Nanobody mutations against a WXG100 family type VII secretion target from Glycomyces

Target sequence: MASTAEIKAQIQSAIEQVNEAAASLGNAQSQTDTAIGTGAGATQETSSSLPGEALGQWQQAKERLEEALNLYQAGAETFEQYINTI

Starting nanobody, numbered sequentially along the chain: EVQLQASGGGLVQAGGSLRLSCAASGRTFGIFNTAWFRQAPGKEREFVTAISRKTGTTSYTDSVKGRFTISRDNAKNTVYLEMNSLKPEDTAVYYCATSVLVSILRARSESGIDYWGQGTQVTVSS

The two are predicted to dock like this:
Amino acid sequence: MASTAEIKAQIQSAIEQVNEAAASLGNAQSQTDTAIGTGAGATQETSSSLPGEALGQWQQAKERLEEALNLYQAGAETFEQYINTI
Amino acid sequence: EVQLQASGGGLVQAGGSLRLSCAASGRTFGIFNTAWFRQAPGKEREFVTAISRKTGTTSYTDSVKGRFTISRDNAKNTVYLEMNSLKPEDTAVYYCATSVLVSILRARSESGIDYWGQGTQVTVSS
Repeated sequence: MASTAEIKAQIQSAIEQVNEAAASLGNAQSQTDTAIGTGAGATQETSSSLPGEALGQWQQAKERLEEALNLYQAGAETFEQYINTI
Repeated sequence: EVQLQASGGGLVQAGGSLRLSCAASGRTFGIFNTAWFRQAPGKEREFVTAISRKTGTTSYTDSVKGRFTISRDNAKNTVYLEMNSLKPEDTAVYYCATSVLVSILRARSESGIDYWGQGTQVTVSS
């Protein structure tokens, strides 16, 4: 049987684990920006539509990363709200 | 690697208003919270308000609720503090600060802050 203090400590540990995940996704977002820039620079003179399609797919990946980062922060805030109710 | 530029301070009469800005530059991708702290002469630096970068959740110390409003413009990496109904006890150096922790509650204490700006003076005369 876990005490209230023990439950709060475990939730705070989970928030710290999510913080590590959030930091990693932020780095991935930065790396995605770099890759998009490199790919766009390499394909300025093409008549093919394939580079634009690939860059669009990577832009979508970056948008999904932003959504995930929002949920990480929202989840941490919700757990902090819960901690204050117990 | 984050630089914070606070601006907008000045001298104002009691009941007046000021708007502070905090512009972040550098490696801002890891910033989750921006906070304002203040330090009056002879007192310890204290928390004023904070905002979550991703969710927009806000937190205020009791003495400023209803008078101060924090807001953000993520496209400009800038956070604003609108201060209305200013009182002489609001006189302080105001510091913007950022946290790389997702918890806005951690941004309420200096131990949760990773980067500090240089501060801007707010003086409220009677």

All structures and outcomes here come from model predictions, and none from experiment.

1. How does V102Y/S103G affect binding to the target? Unfavourably: predicted binding suffers. In the starting binder's CDR3, V102 rests against target N19 and A76, with backbone hydrogen bonds to N19 and Q73, while S103 hydrogen-bonds to target E80. The variant cannot be placed reliably. Tyrosine may be too bulky, or the serine hydroxyl may be missed. The starting design remains the running best.

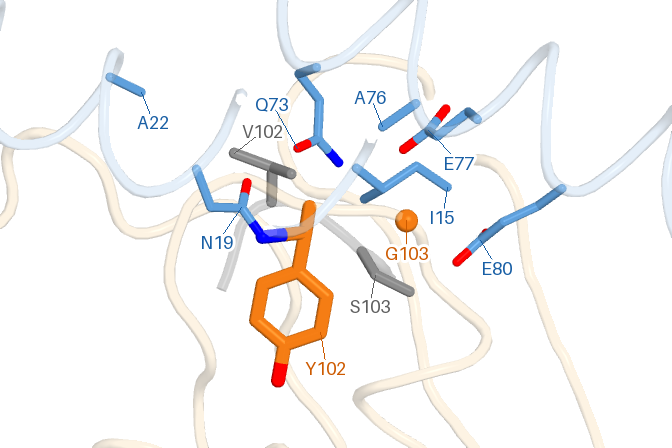
V102Y/S103G near target N19, Q73, A76 and E80, with old side chains gray, new ones orange and target residues blue. Each close-up shows one of several predicted models, with close polar atoms joined by dashes; the text follows the consensus of the predictions, so the two can differ.

2. Does L101F weaken the interaction with the target? No, the modelled interaction is essentially unaffected. L101 in CDR3 only grazes target N19, whereas phenylalanine lies against I15, E16 and N19. Wider contact brings no clear gain, so leucine stays.

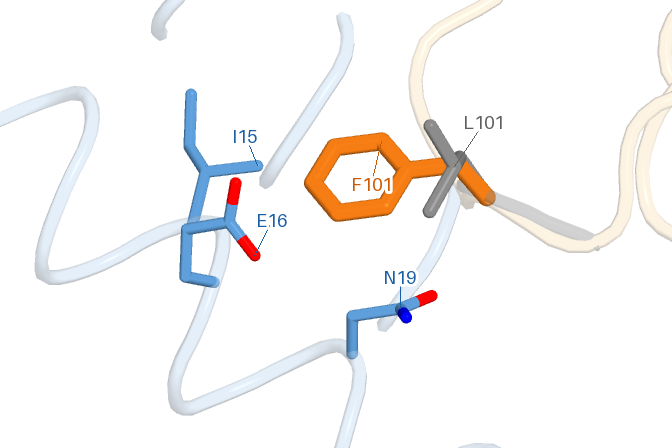
L101F beside target I15, E16 and N19.

3. What is the binding verdict on T55V/L101S? Unfavourable, with weaker predicted binding. T55 in CDR2 sits against target Q73, A74 and E77 and hydrogen-bonds to E77; L101 contributes little contact. No dependable pose emerges. Valine has threonine's shape without its hydroxyl, a plausible cost beside glutamate, although L101S may share the blame. Both mutations are dropped.

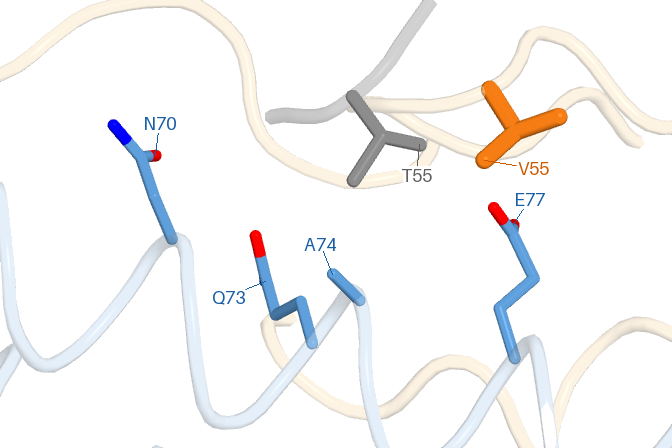
T55V with target N70, Q73, A74 and E77.

4. Suppose I104R is swapped in: is that an upgrade? No, it is a predicted downgrade. I104 in CDR3 just brushes target E77 and E80. Arginine could in principle pair with either acid, but the variant's placement is uncertain, and those faint contacts do not explain the loss. Isoleucine stays.

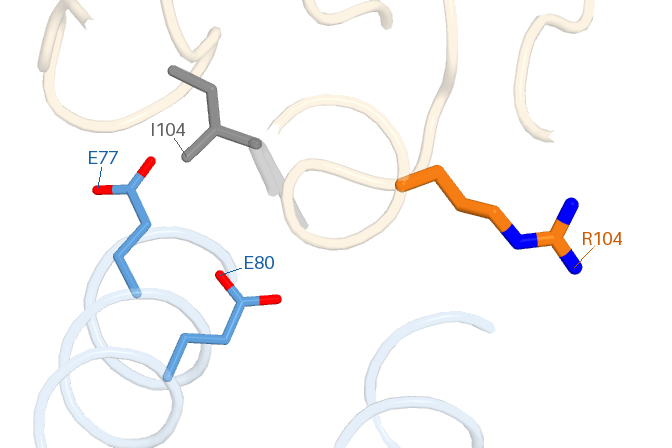
I104R laid onto the earlier design's pose, near target E77 and E80.

5. What happens to affinity when S103Y is introduced? Predicted affinity falls. The binder's S103 hydrogen-bonds to target E80, and with tyrosine there the model finds no convincing arrangement. Both residues carry a hydroxyl, but tyrosine holds it much farther out, on a ring that may not fit. Serine stays.

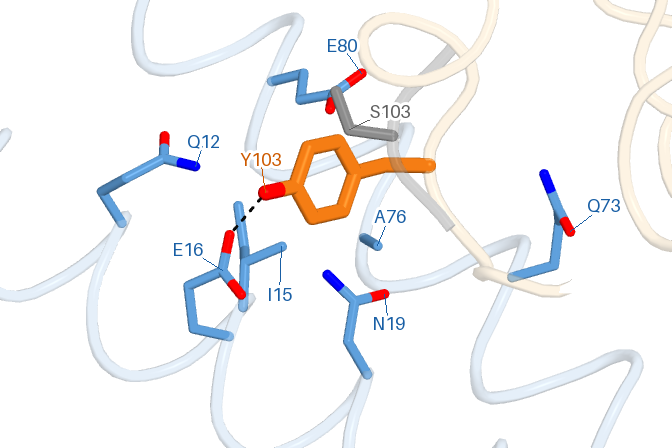
S103Y among target I15, N19, A76 and E80.

6. How does V100S/V102I affect binding? Very favourably: predicted binding improves greatly. In CDR3, V100 scarcely reaches target N19, whereas S100 makes a backbone hydrogen bond to it. I102 keeps valine's backbone bonds to target N19 and Q73 and its packing against N19 and A76, and also nestles against I15, V18 and Q73. The extra carbon probably fills a partly nonpolar hollow better, but the gain belongs to the pair of mutations. This design becomes the running best.

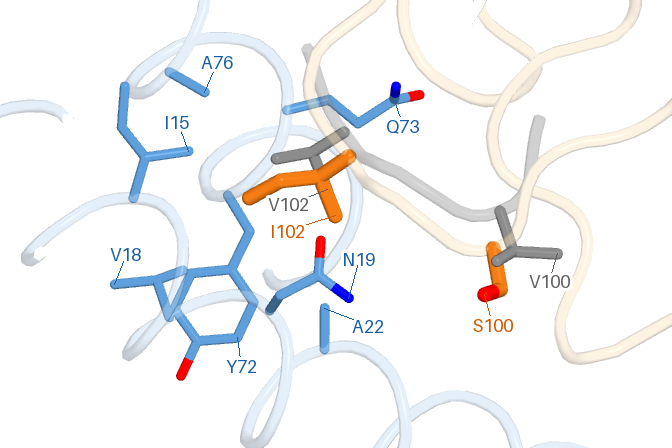
V100S/V102I with target I15, V18, N19, Q73 and A76.

7. Does F29W/S52L weaken the interaction? Yes, it is predicted to weaken it severely. F29 in CDR1 lies across target G26, N27 and S30, and S52 in CDR2 hydrogen-bonds to target E77. The variant has no trustworthy pose. Tryptophan may overfill the first site, and leucine's side chain cannot make the hydrogen bond at the second. Neither is kept.

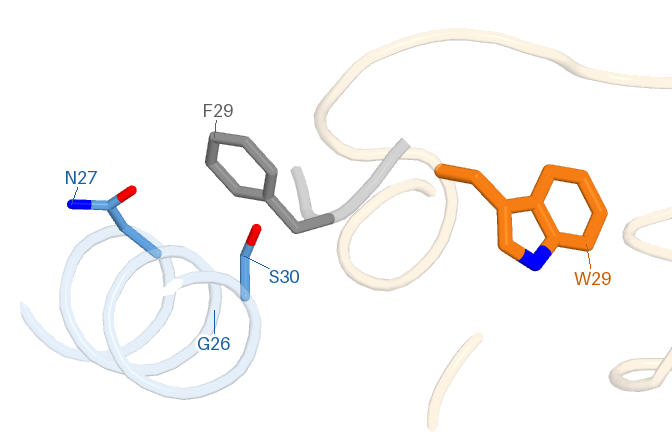
F29W laid onto the earlier design's pose, beside target G26, N27 and S30.

8. What is the verdict on I102Q? Very unfavourable, with much weaker predicted binding. The binder's I102 fits among target I15, V18, N19, Q73 and A76, while the glutamine variant cannot be docked with confidence. A flexible side chain ending in a polar amide probably suits this spot poorly compared with a compact hydrocarbon. Isoleucine stays.

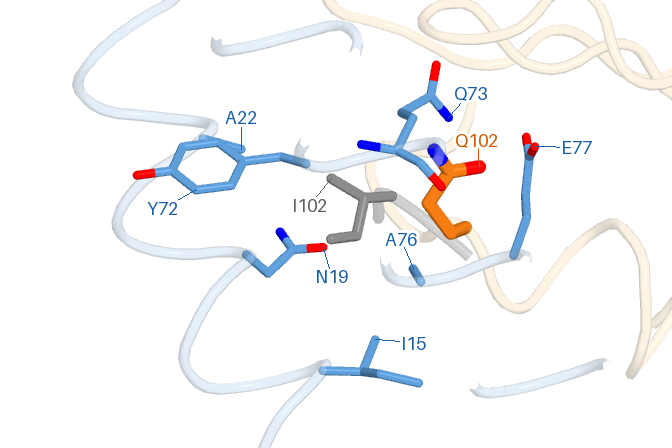
I102Q laid onto the earlier design's pose, near target I15, N19, Q73 and A76.

9. Suppose S100G is swapped in: is that an upgrade? No, the prediction is more of a wash. Glycine makes the same backbone hydrogen bond to target N19 as serine, suggesting that the binder's main chain does the work here and the hydroxyl is dispensable. The running best keeps S100.

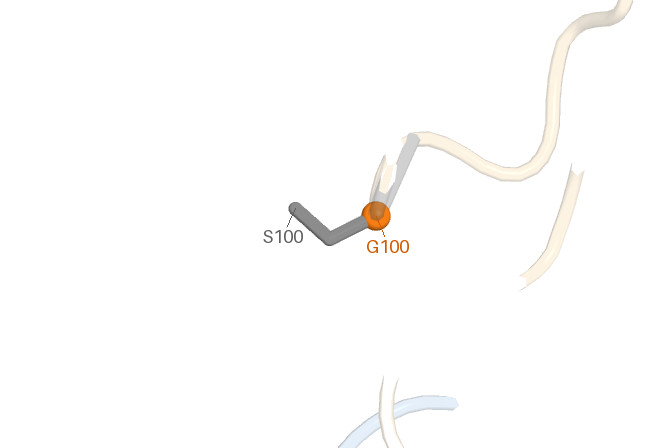
S100G, with no target residue close enough to be drawn.

10. What happens to affinity with S103H/L105S? Computed affinity falls. In CDR3, position 103 trades its hydrogen bond to target E80 for packing against I15 and E80, while position 105 trades packing on E80 for a hydrogen bond. The binder's F32 also loses its packing against target Q73. The original division of roles seems to suit E80 better, though neither mutation can be singled out. Both are dropped.

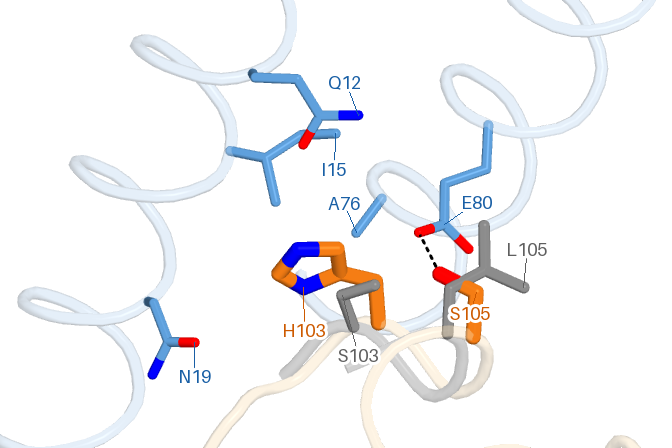
S103H/L105S near target I15, A76 and E80.

11. How does N33H affect binding? Very unfavourably: predicted binding suffers badly. N33 in CDR1 hydrogen-bonds to target Q73, and the histidine variant yields no reliable complex. Histidine can form hydrogen bonds too, but its larger ring may crowd the site or present them at the wrong angle. Asparagine stays.

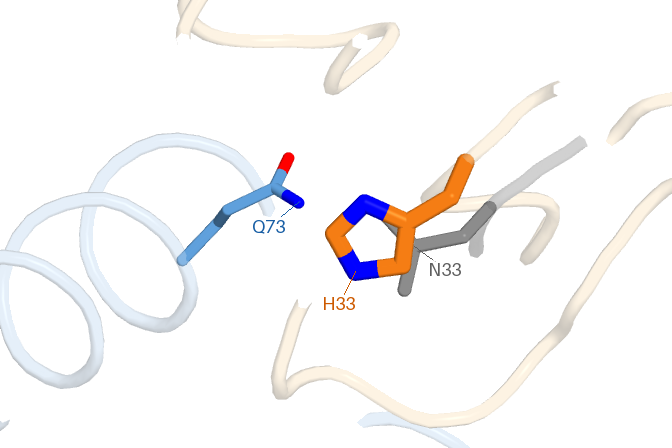
N33H beside target Q73.

12. Does T55K weaken the interaction? Yes, it weakens the modelled interaction. Lysine keeps contact with target A74 and hydrogen-bonds to T78, but gives up threonine's packing on Q73 and E77 and its hydrogen bond to E77. Nearby, the binder's R53 takes over K54's salt bridge to target E66 and bonds to N70, while binder F29 shifts from target N27 to Q29. Despite its opposite charge, lysine forms no salt bridge with E77, which seems better served by a short hydroxyl side chain. Threonine stays.

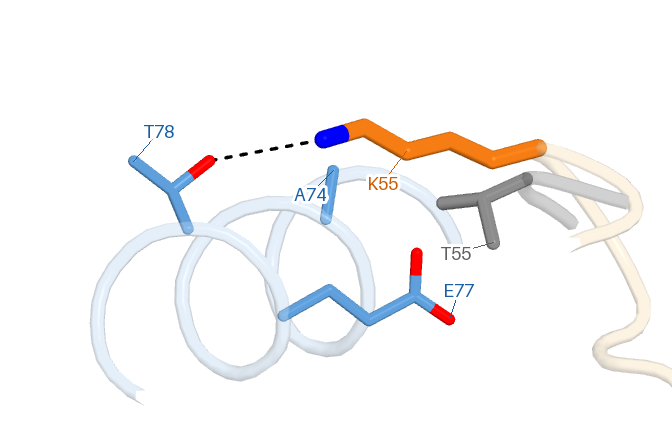
T55K with target A74, E77 and T78, the old binder laid onto the new pose.

13. What is the verdict on S52G/R106W? Very unfavourable, with far weaker predicted binding. S52 hydrogen-bonds to target E77, while R106 in CDR3 has no lasting contact with the target. The variant's position is unresolved. Losing the serine hydroxyl, as in design 7, is a plausible cause, but tryptophan could also disturb CDR3. Neither mutation is kept.

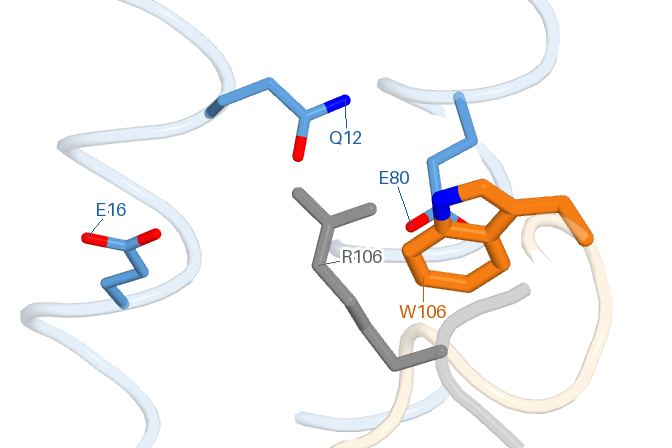
R106W laid onto the earlier design's pose, near target Q12, E16 and E80.

14. Suppose T57F is swapped in: is that an upgrade? No, it is a large predicted downgrade. Phenylalanine at this CDR2 position still leans on target E77 but cannot make threonine's hydrogen bond to it. The backbone bond from binder S100 to target N19 also disappears. Packing alone appears to be a poor substitute for a hydroxyl beside this carboxylate, and threonine stays.

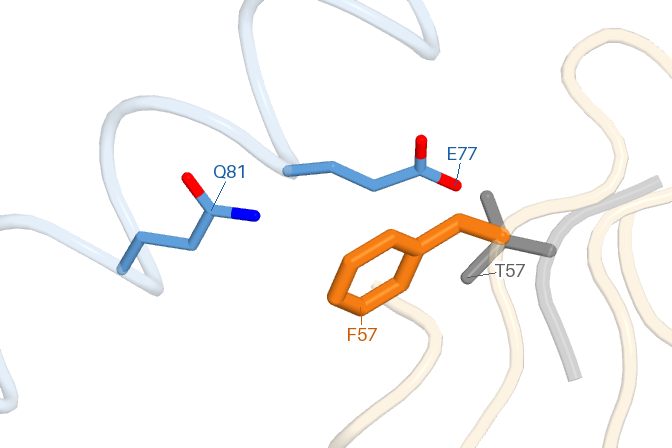
T57F beside target E77 and Q81.

15. What happens to affinity when K54Y is introduced? Predicted affinity rises. In CDR2, tyrosine gives up lysine's salt bridge to target E66 and its packing on Q73. It lies against target E66, L69 and N70 and keeps the backbone bonds to N70 and Q73, while binder F32 gains contact with target A23. A broad ring over this patch may be worth more than an exposed charge pair. This design becomes the running best.

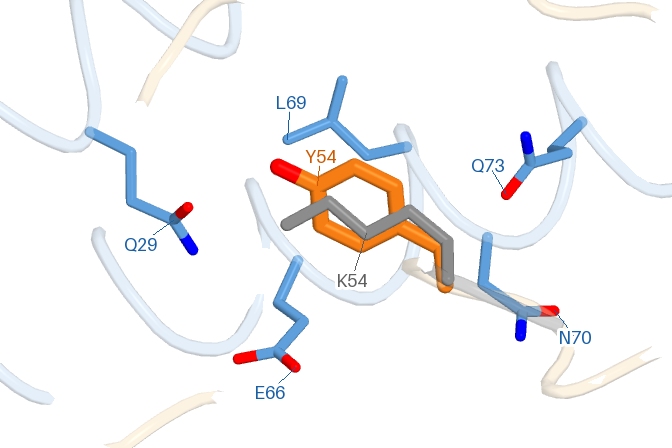
K54Y with target E66, L69, N70 and Q73.

16. How does T57D/S103E affect binding? Very unfavourably: predicted binding drops sharply. In the running best, T57 touches and hydrogen-bonds to target E77, and S103 now only skims target E80. No credible pose is found for the variant. Each mutation puts a negative charge near a target glutamate, so repulsion is a likely cause, at either site or both. Neither is kept.

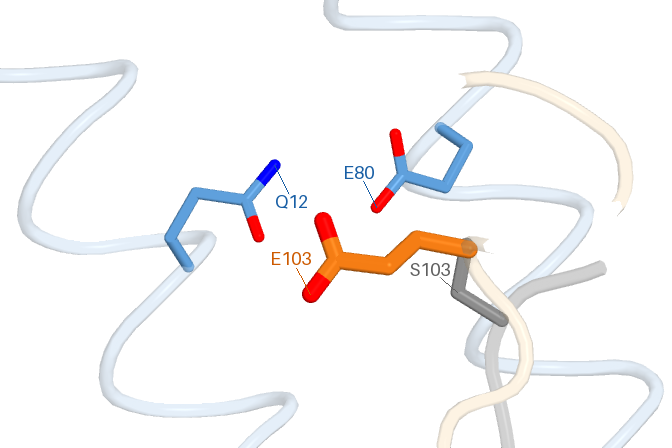
S103E laid onto the earlier design's pose, near target Q12 and E80.

The overall best is design 15, which carries K54Y/V100S/V102I. It is predicted to bind far better than the starting nanobody, and its interface is modelled with moderate confidence.

Final sequence: EVQLQASGGGLVQAGGSLRLSCAASGRTFGIFNTAWFRQAPGKEREFVTAISRYTGTTSYTDSVKGRFTISRDNAKNTVYLEMNSLKPEDTAVYYCATSSLISILRARSESGIDYWGQGTQVTVSS

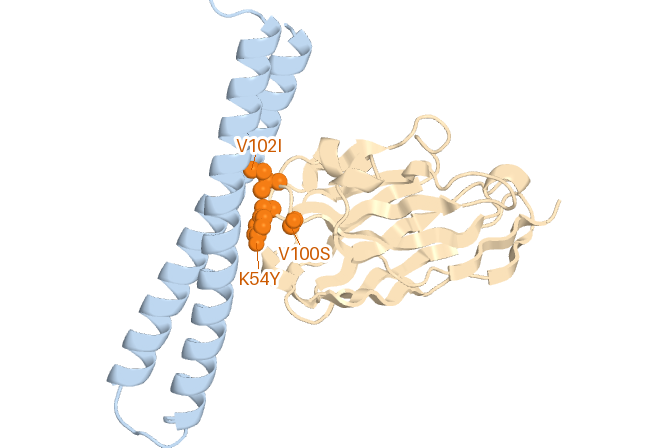
The final complex, with the target pale blue, the binder pale orange and side chains that differ from the start as orange spheres.

On this helical face of the target, the predictions favour nonpolar packing combined with short polar side chains. In CDR3, they favour isoleucine at 102 against target I15, V18, N19 and A76, and serine or glycine at 100, with the backbone bonding to N19. Position 101 accepts leucine or phenylalanine. In CDR2, they favour tyrosine at 54 over target E66, L69 and N70, and the hydroxyls of S52, T55 and T57 around target E77, although S52 is never changed alone.

The binder's F29 covers target G26, N27 and S30, its F32 covers A22, A23 and L69, and its L105 rests on E80. Target Q73 takes backbone bonds from all three binder loops. The predictions also favour leaving binder N33, S103 and I104 alone, though none makes a firm contact in the final model. They argue against glutamine at 102, bulk at 103, losing the hydroxyls around target E77, and placing acids near target E77 and E80 together. Adding a positive charge near those glutamates, at binder position 55 or 104, also lowers predicted binding.